Substitutions in a minibinder directed at bacterial RidA

The target is the bacterial enamine deaminase RidA, of the YjgF/YER057c/UK114 family: MKEKKWVFSGTSLESAYGYSRAIRQGDRIVVSGCAPIEADGSSRPDAAGQAARCFEIIRQAITDLGGRTDDIIRTRLYLTSRDDLDAVMRVHKEWVGEAKPTCSAIIAELARPEWKVEIEAEAVCIPE

The starting design is a minibinder of 63 residues: NNLFEFYYSPDFMKYEYQLVAQLKEKGVSQERMQEISQEFAERARGMSAEEMKALVEELAAAQ

This is the structural model for those sequences.
């Protein structure tokens, strides 16, 4: 069994509730749902900008674990409104369209009212 | 007693994210960042925004 490697966002919430930003074990990387939080704690006003931020965070977590966005095999998108689906899915194509991951899009409430989208991802790294 | 209301409050998020950014810039390890952010969260309860800002400066400067 390969040893686990963790990436943490560095915020206290992870310690308080016992979770991480991402884990790698062997060739598999799993990334927690990333809320669209900017470096200053804010979120962009529009769903497309929020989706792009979610993918920035996902990319960084995967890169920190030695993977690439082309290694992504699954995305799950949680949107608060059907009206945002086209805009968010266009961002999805921009960020991960070459990987052609499996994808689910779900309409659900999120933990903060300003969040319009949250995204999780899974990757399997391909040996060189 | 919903800790998510505290962790997701605008002032706490703003200053915790500022703290984390400063620690990353200084090259602080993930393990140490978790310890420092836990201390920030414990001490920041009940603080004003000005007090939280001062606490960020204190904790980041100590690294």
């Amino acid at each position: 069994m390969k040893e686990k490697k963790w990436v943490f966002s560095g915020t206290s919430l992870e310690s308080a509730y016992g979770y991480s930003r991402a884990i790698r074990q062997g060739d598999r990387i799993v990334v927690s749902g990333c809320a669209p939080i900017e470096a200053d704690g804010s979120s962009r006003p529009d769903a497309a900008g929020q989706a792009a931020r979610c993918f920035e965070i996902i990319r960084q977590a995967i890169t920190d674990l030695g993977g690439r966005t082309d290694d992504i095999i699954r995305t799950r998108l949680y949107l608060t409104s059907r009206d945002d689906l086209d805009a968010v899915m266009r961002v999805h194509k921009e960020w991960v369209g070459e990987a052609k991951p499996t994808c689910s899009a779900i309409i659900a409430e999120l933990a903060r009212p300003e969040w319009k989208v949250e995204i999780e991802a899974e990757a399997v790294c391909i040996p060189e | 007693n919903n800790l998510f209301e505290f962790y997701y409050s605008p002032d706490f998020m703003k200053y915790e994210y500022q703290l984390v950014a400063q620690l990353k810039e200084k090259g602080v390890s993930q393990e140490r960042m978790q310890e420092i952010s836990q201390e920030f969260a414990e001490r920041a309860r009940g603080m004003s925004a000005e007090e939280m800002k001062a606490l960020v400066e204190e904790l980041a400067a100590a690294q």

The site centers on target residues W6 to Y17, which run from a strand (W6, V7) through a loop (F8 to T11) into a helix (S12 to Y17). Two other loop regions of the target complete it: I37 to G41, and A111, R112 and W115. The binder meets this surface with three helices.

All structures and changes in binding described here come from computation, not measurement. Each step makes substitutions in the binder and is compared with the baseline, the best design up to that point.

Step 1. With E16V/Q18W, both in helix 2, the predicted interface is far worse than that of the baseline. Binder E16 packs against target T11 and S12 and hydrogen bonds to both the backbone and the side chain of S12. Valine, short and nonpolar, keeps only the T11 contact. Position 18 merely grazes target A39 as either glutamine or tryptophan, and binder L3, Y7 and Y17 each lose a contact. The missing hydrogen bonds are a plausible cause, although the paired substitutions cannot be separated.

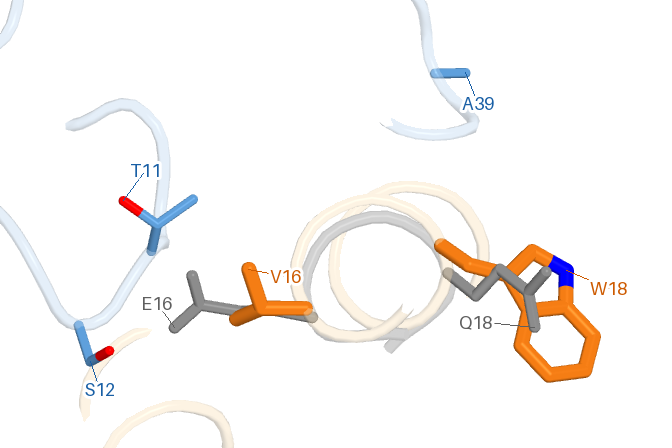
E16V/Q18W beside target T11, S12 and A39; in the close-ups, old side chains are gray, new ones orange and target residues blue. In every panel, a dashed line is a polar contact in that particular model; some don't hold up in repeat predictions, and the text doesn't count them.

Step 2. On this prediction, F4M/V20I makes binding stronger. In helix 1, methionine takes over the packing of phenylalanine against target L13 and Y17. In helix 2, isoleucine covers target G10 and T11, as valine does. The contacts do not explain the gain, since no partner is added, while binder L3 loses its packing on target Y17 and binder S37 its packing on T11. A flexible methionine or the extra carbon of isoleucine may simply fit more closely. Both substitutions enter the baseline.

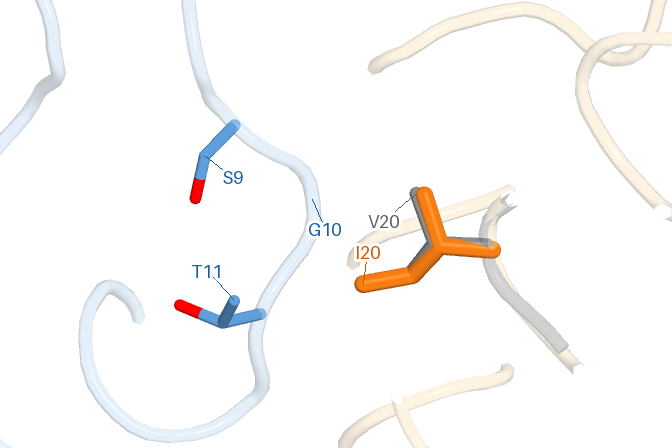
V20I with target S9, G10 and T11.

Step 3. The binder bearing Y8F/E16K is predicted to fall far short of the baseline. No reliable bound arrangement emerges, so its contacts cannot be read. In the baseline, binder Y8 of helix 1 lies against target L13, A111, R112 and W115, and its backbone hydrogen bonds to R112. Phenylalanine removes only the ring hydroxyl, whereas lysine at 16 reverses the charge of the group that bonds to target S12. The lysine is therefore the stronger suspect, but neither is tested alone. The baseline stands.

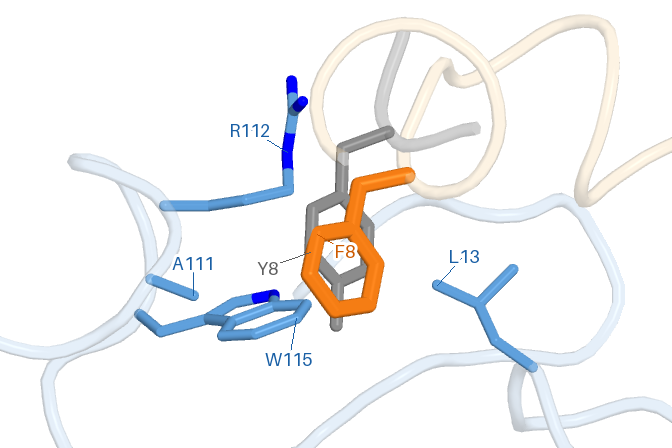
Y8F with target L13, A111, R112 and W115.

Step 4. Incorporating S37Q/Q38K into helix 3 is expected to reduce affinity. Binder S37 hydrogen bonds to the backbone of target G10 and S12, but the longer glutamine only brushes these residues. Binder Q38 makes light contact with target S12 and S15, and lysine finds no consistent partner. New packing between binder M33 and target G10 does not make up the difference. Position 37 seems to sit close to the target backbone, where a short hydroxyl side chain is better placed than a long amide. The pair is discarded.

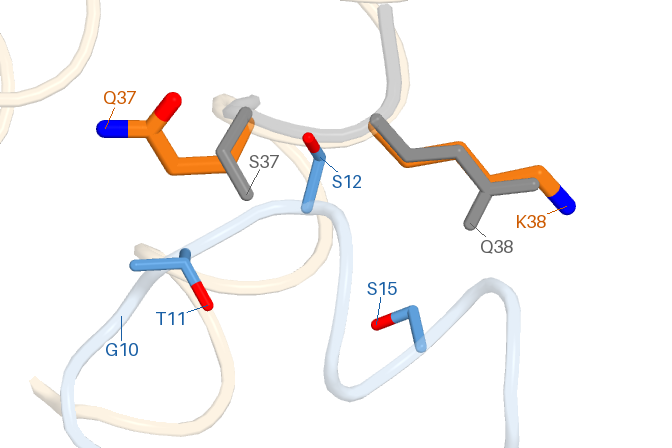
S37Q/Q38K with target G10, T11, S12 and S15.

Step 5. Predicted binding under E16M is severely impaired. Methionine retains the packing on target T11 and S12 and even reaches L13, but it loses both hydrogen bonds to S12. Binder Y7 also loses contact with S12. Because this substitution stands alone, it shows that added nonpolar contact does not replace the glutamate. The likely reason is that a carboxylate accepts hydrogen bonds well from backbone NH and serine hydroxyl groups, as the start of a helix often invites. E16 stays.

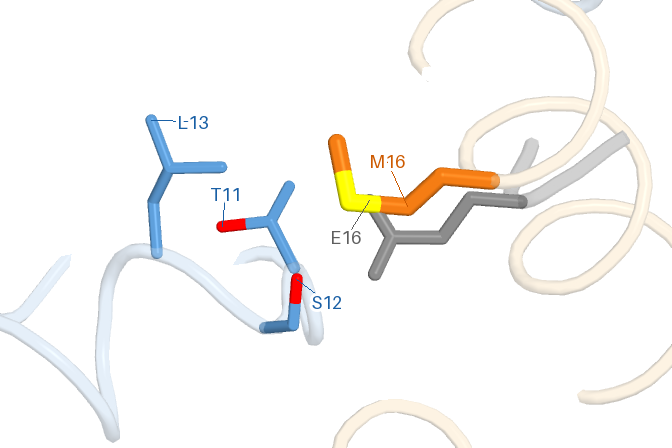
E16M with target T11, S12 and L13.

Step 6. With M4I/Y17L, the modelled interface is about as good as that of the baseline. Isoleucine at 4 keeps its contact with target Y17 but loses L13. Binder Y17, in helix 2, spans target T11, I37 and G41, whereas leucine packs only on A39. The contacts do not account for such a neutral result. Both positions may tolerate other sizable hydrophobic residues, or the two effects may offset each other. Neither substitution is adopted.

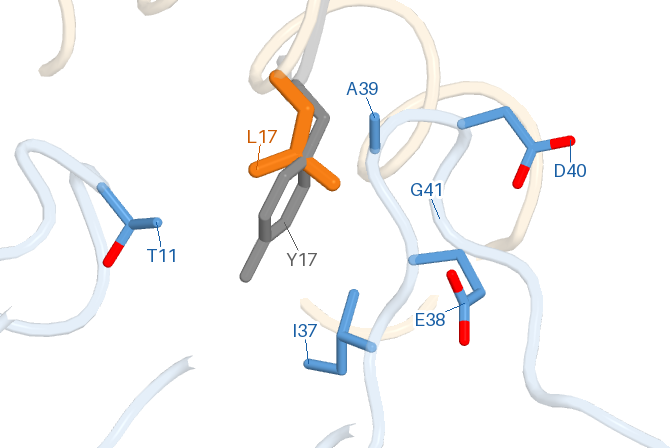
Y17L with target T11 and the loop from I37 to G41.

Step 7. By the calculation, M13Q/K14L in helix 2 would make binding weaker. Binder M13 packs on target I37. Glutamine gives up that contact, instead hydrogen bonding to the backbone of target G41 and lying against R112. Position 14 hardly reaches target D40 before or after. The new hydrogen bond may not repay the loss of nonpolar packing, and removing a positive charge near the acidic D40 could also contribute. The baseline is unchanged.

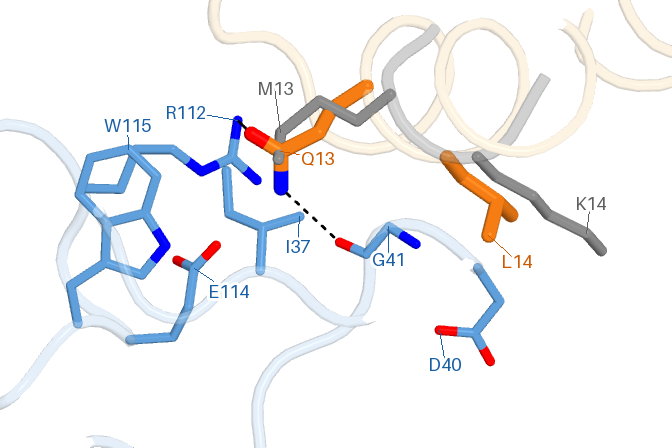
M13Q/K14L with target I37, D40, G41, R112, E114 and W115.

Step 8. In the model, the binder bearing Y17A/Q30E underperforms the baseline by a wide margin. Alanine at 17 touches target D40 but loses the ring's contacts with T11, I37 and G41. In helix 3, binder Q30 hydrogen bonds to the backbone of target W6 and F8 and packs on F8, while glutamate makes only glancing contact with W6, V7 and F8. An amide can both donate and accept hydrogen bonds, which suits a strand edge, but a carboxylate only accepts. Either loss could matter, and the pair is dropped.

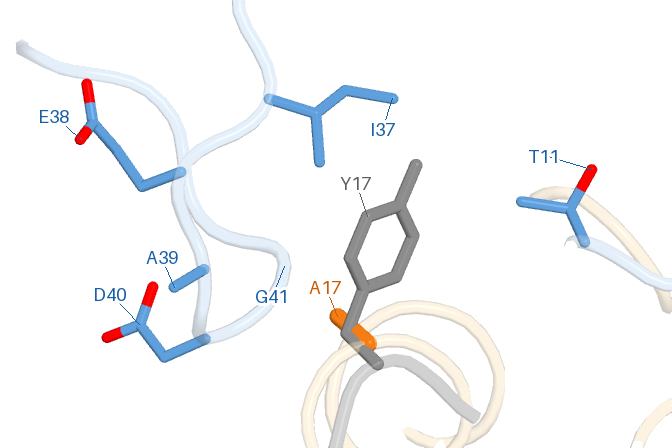
Y17A with target T11 and residues I37 to G41.

Step 9. Incorporating Q34L is predicted to boost affinity. Glutamine at this helix 3 position packs on target F8 without forming a hydrogen bond to the target. Leucine keeps F8 and adds G10, while binder Q30 gains packing on target V7 and binder S37 regains T11. A nonpolar side chain probably suits the aromatic ring and the adjacent glycine better than an amide does. Q34L joins the baseline.

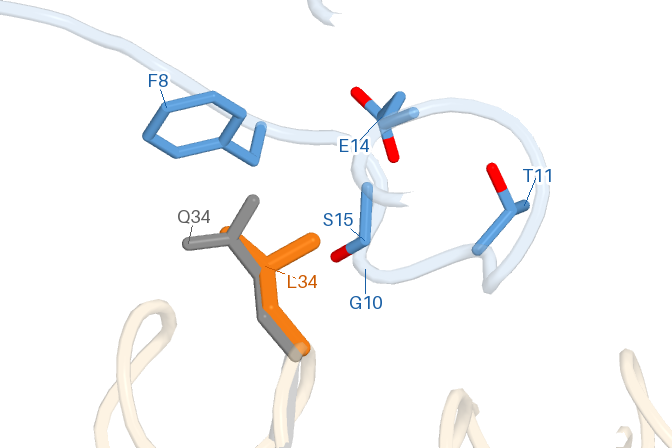
Q34L with target F8, G10, T11, E14 and S15.

Step 10. Computed binding under Y7L/S37T is improved. In helix 1, leucine keeps the tyrosine's contacts with target S12 and L13 but gives up A16 and Y17. Threonine at 37 keeps the hydrogen bond to the backbone of target G10, loses the one to S12, and packs on G10 and S12 instead of T11 and S12. The backbone of binder M4 also gains a hydrogen bond to target Y17. The smaller leucine may let helix 1 settle, or the threonine methyl may tighten the fit, but the credit cannot be divided. Both are carried forward.

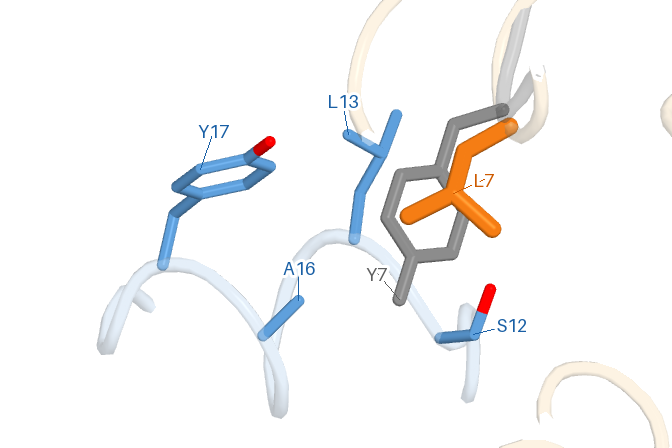
Y7L with target S12, L13, A16 and Y17.

Step 11. The predicted interface for P10L is roughly equal to that of the baseline. Proline, at the start of helix 2, lies just within reach of target R112, and leucine packs against it. Contact with a flexible, charged side chain at the rim of the site appears to be worth little. P10 remains.

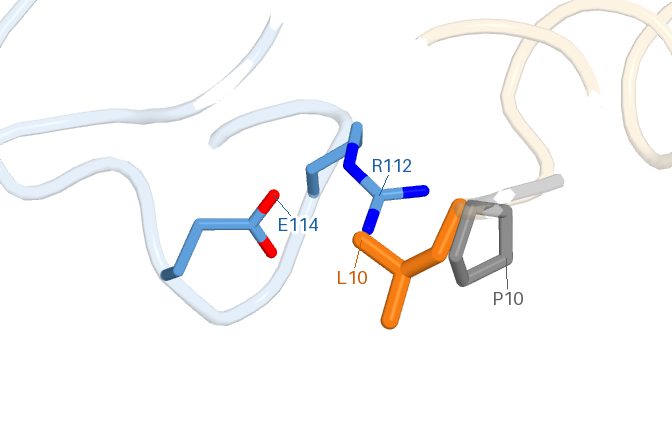
P10L with target R112 and E114.

Step 12. On this prediction, L3K makes little difference to binding. Leucine and lysine alike only skim target A16 and Y17. This helix 1 position seems peripheral enough to accept a charge without benefit or penalty, and the baseline keeps L3.

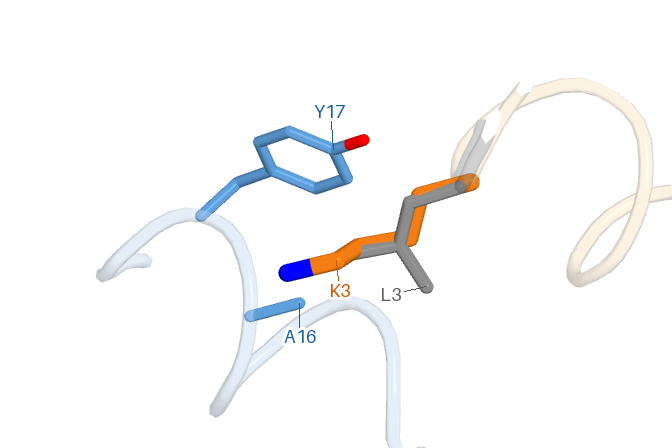
L3K with target A16 and Y17.

Step 13. The binder bearing T37A is predicted to underperform the baseline. Alanine packs on target T11 and S12, but it loses both the packing on G10 and the hydrogen bond to that residue's backbone. Together with step 4, this suggests that small size alone is insufficient and that position 37 needs a hydroxyl held close to the helix. T37 is retained.

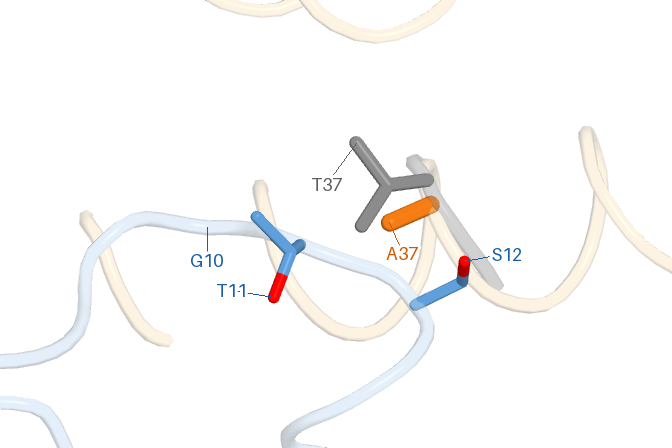
T37A with target G10, T11 and S12.

Step 14. Incorporating F12I/E16G into helix 2 is expected to reduce affinity sharply. The model cannot place this variant on the target with confidence. In the baseline, binder F12 has only marginal contact with target S12, whereas E16 hydrogen bonds to it. Glycine removes that side chain and tends to destabilize helices, and isoleucine could disturb the binder's own packing. The result agrees with the other replacements of E16, though it does not isolate the cause. The pair is rejected.

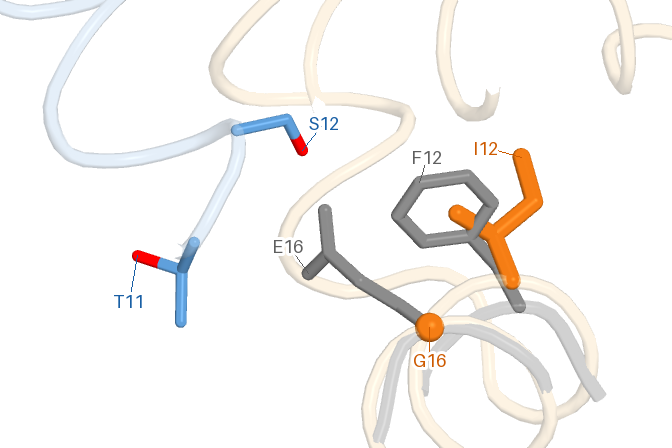
F12I/E16G, laid onto the pose of the baseline, with target T11 and S12.

Step 15. Modelled binding under Y17F/T37A is impaired. Phenylalanine preserves the tyrosine's contacts with target T11, I37, D40 and G41, losing only A39. Alanine at 37 again forfeits the hydrogen bond to target G10. Since T37A is unfavorable by itself, it could account for the result, and there is no clear evidence that the tyrosine hydroxyl matters. The baseline stands.

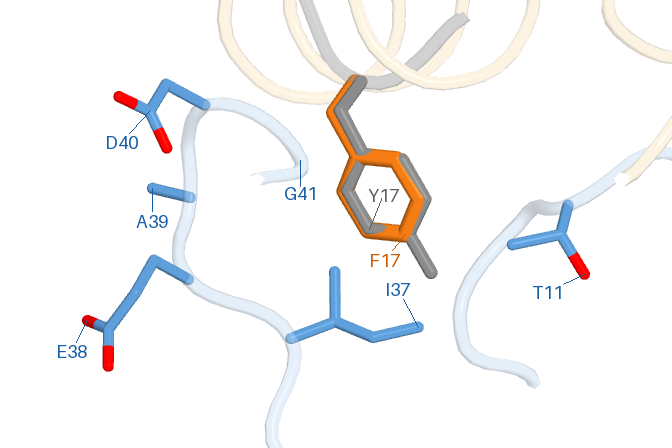
Y17F with target T11 and the I37 to G41 loop.

Step 16. With L7K, the predicted interface is worse than that of the baseline. Lysine still packs on target S12 and L13 and adds hydrogen bonds to the backbone and side chain of S12, while binder L3 gains packing on target Y17. The contacts alone would suggest a gain. A possible explanation is that partly burying a charge beside target L13 costs more than these bonds return. L7 is kept.

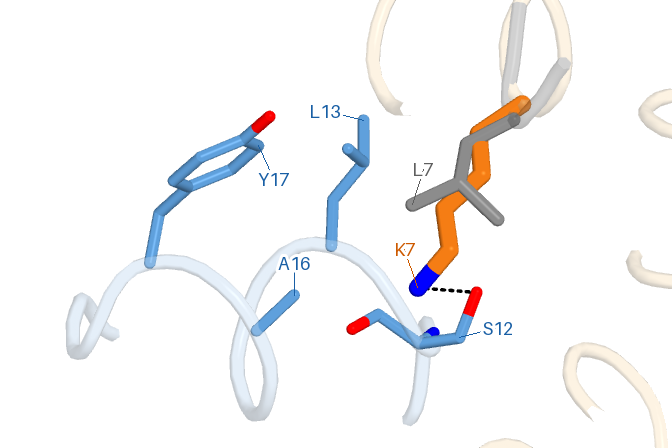
L7K with target S12, L13, A16 and Y17.

The best design overall is the one from step 10, carrying F4M/Y7L/V20I/Q34L/S37T. It is predicted to bind far better than the starting design, and its interface is modelled with confidence.

Its sequence is: NNLMEFLYSPDFMKYEYQLIAQLKEKGVSQERMLEITQEFAERARGMSAEEMKALVEELAAAQ

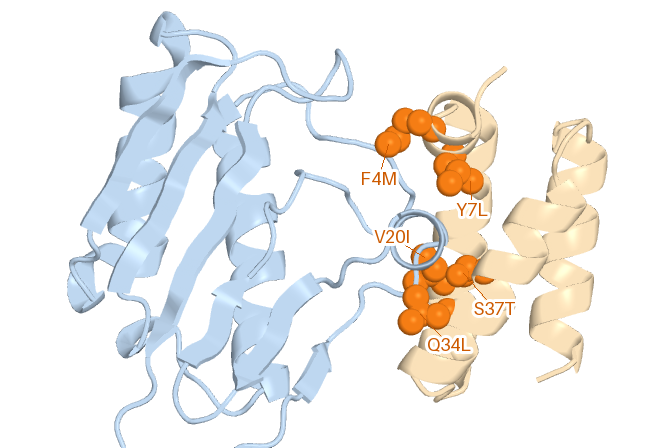
The final complex, with the target in pale blue, the binder in pale orange and the side chains that differ from the start as orange spheres.

The predictions favor a binder that makes well-placed hydrogen bonds to the target segment from W6 to S12 and surrounds them with nonpolar packing. The clearest preference is for glutamate at binder position 16, bonded to target S12, since every variant lacking it fares far worse. Position 37 favors a short hydroxyl side chain, threonine or serine, against the backbone of target G10. Binder Q30 bonds to the backbone of target W6 and F8, although its contribution is not isolated.

Around these, the favored binder has leucine at 34 over target F8 and G10, isoleucine at 20 over G10 and T11, and methionine at 4 and leucine at 7 against L13. Of these, only L34 and L7 are supported by single substitutions. Binder Y8 and M13 cover the region around target R112, and a sizable hydrophobic residue at 17 faces the I37 to G41 loop. Binder positions 3 and 10 appear tolerant.

The predictions argue against replacing binder E16, placing lysine at 7 or alanine at 37, and, less directly, using a long side chain at 37, glutamine at 13, alanine at 17 or glutamate at 30. Extra contacts or hydrogen bonds do not in themselves improve predicted binding when the side chain is poorly matched to its surroundings.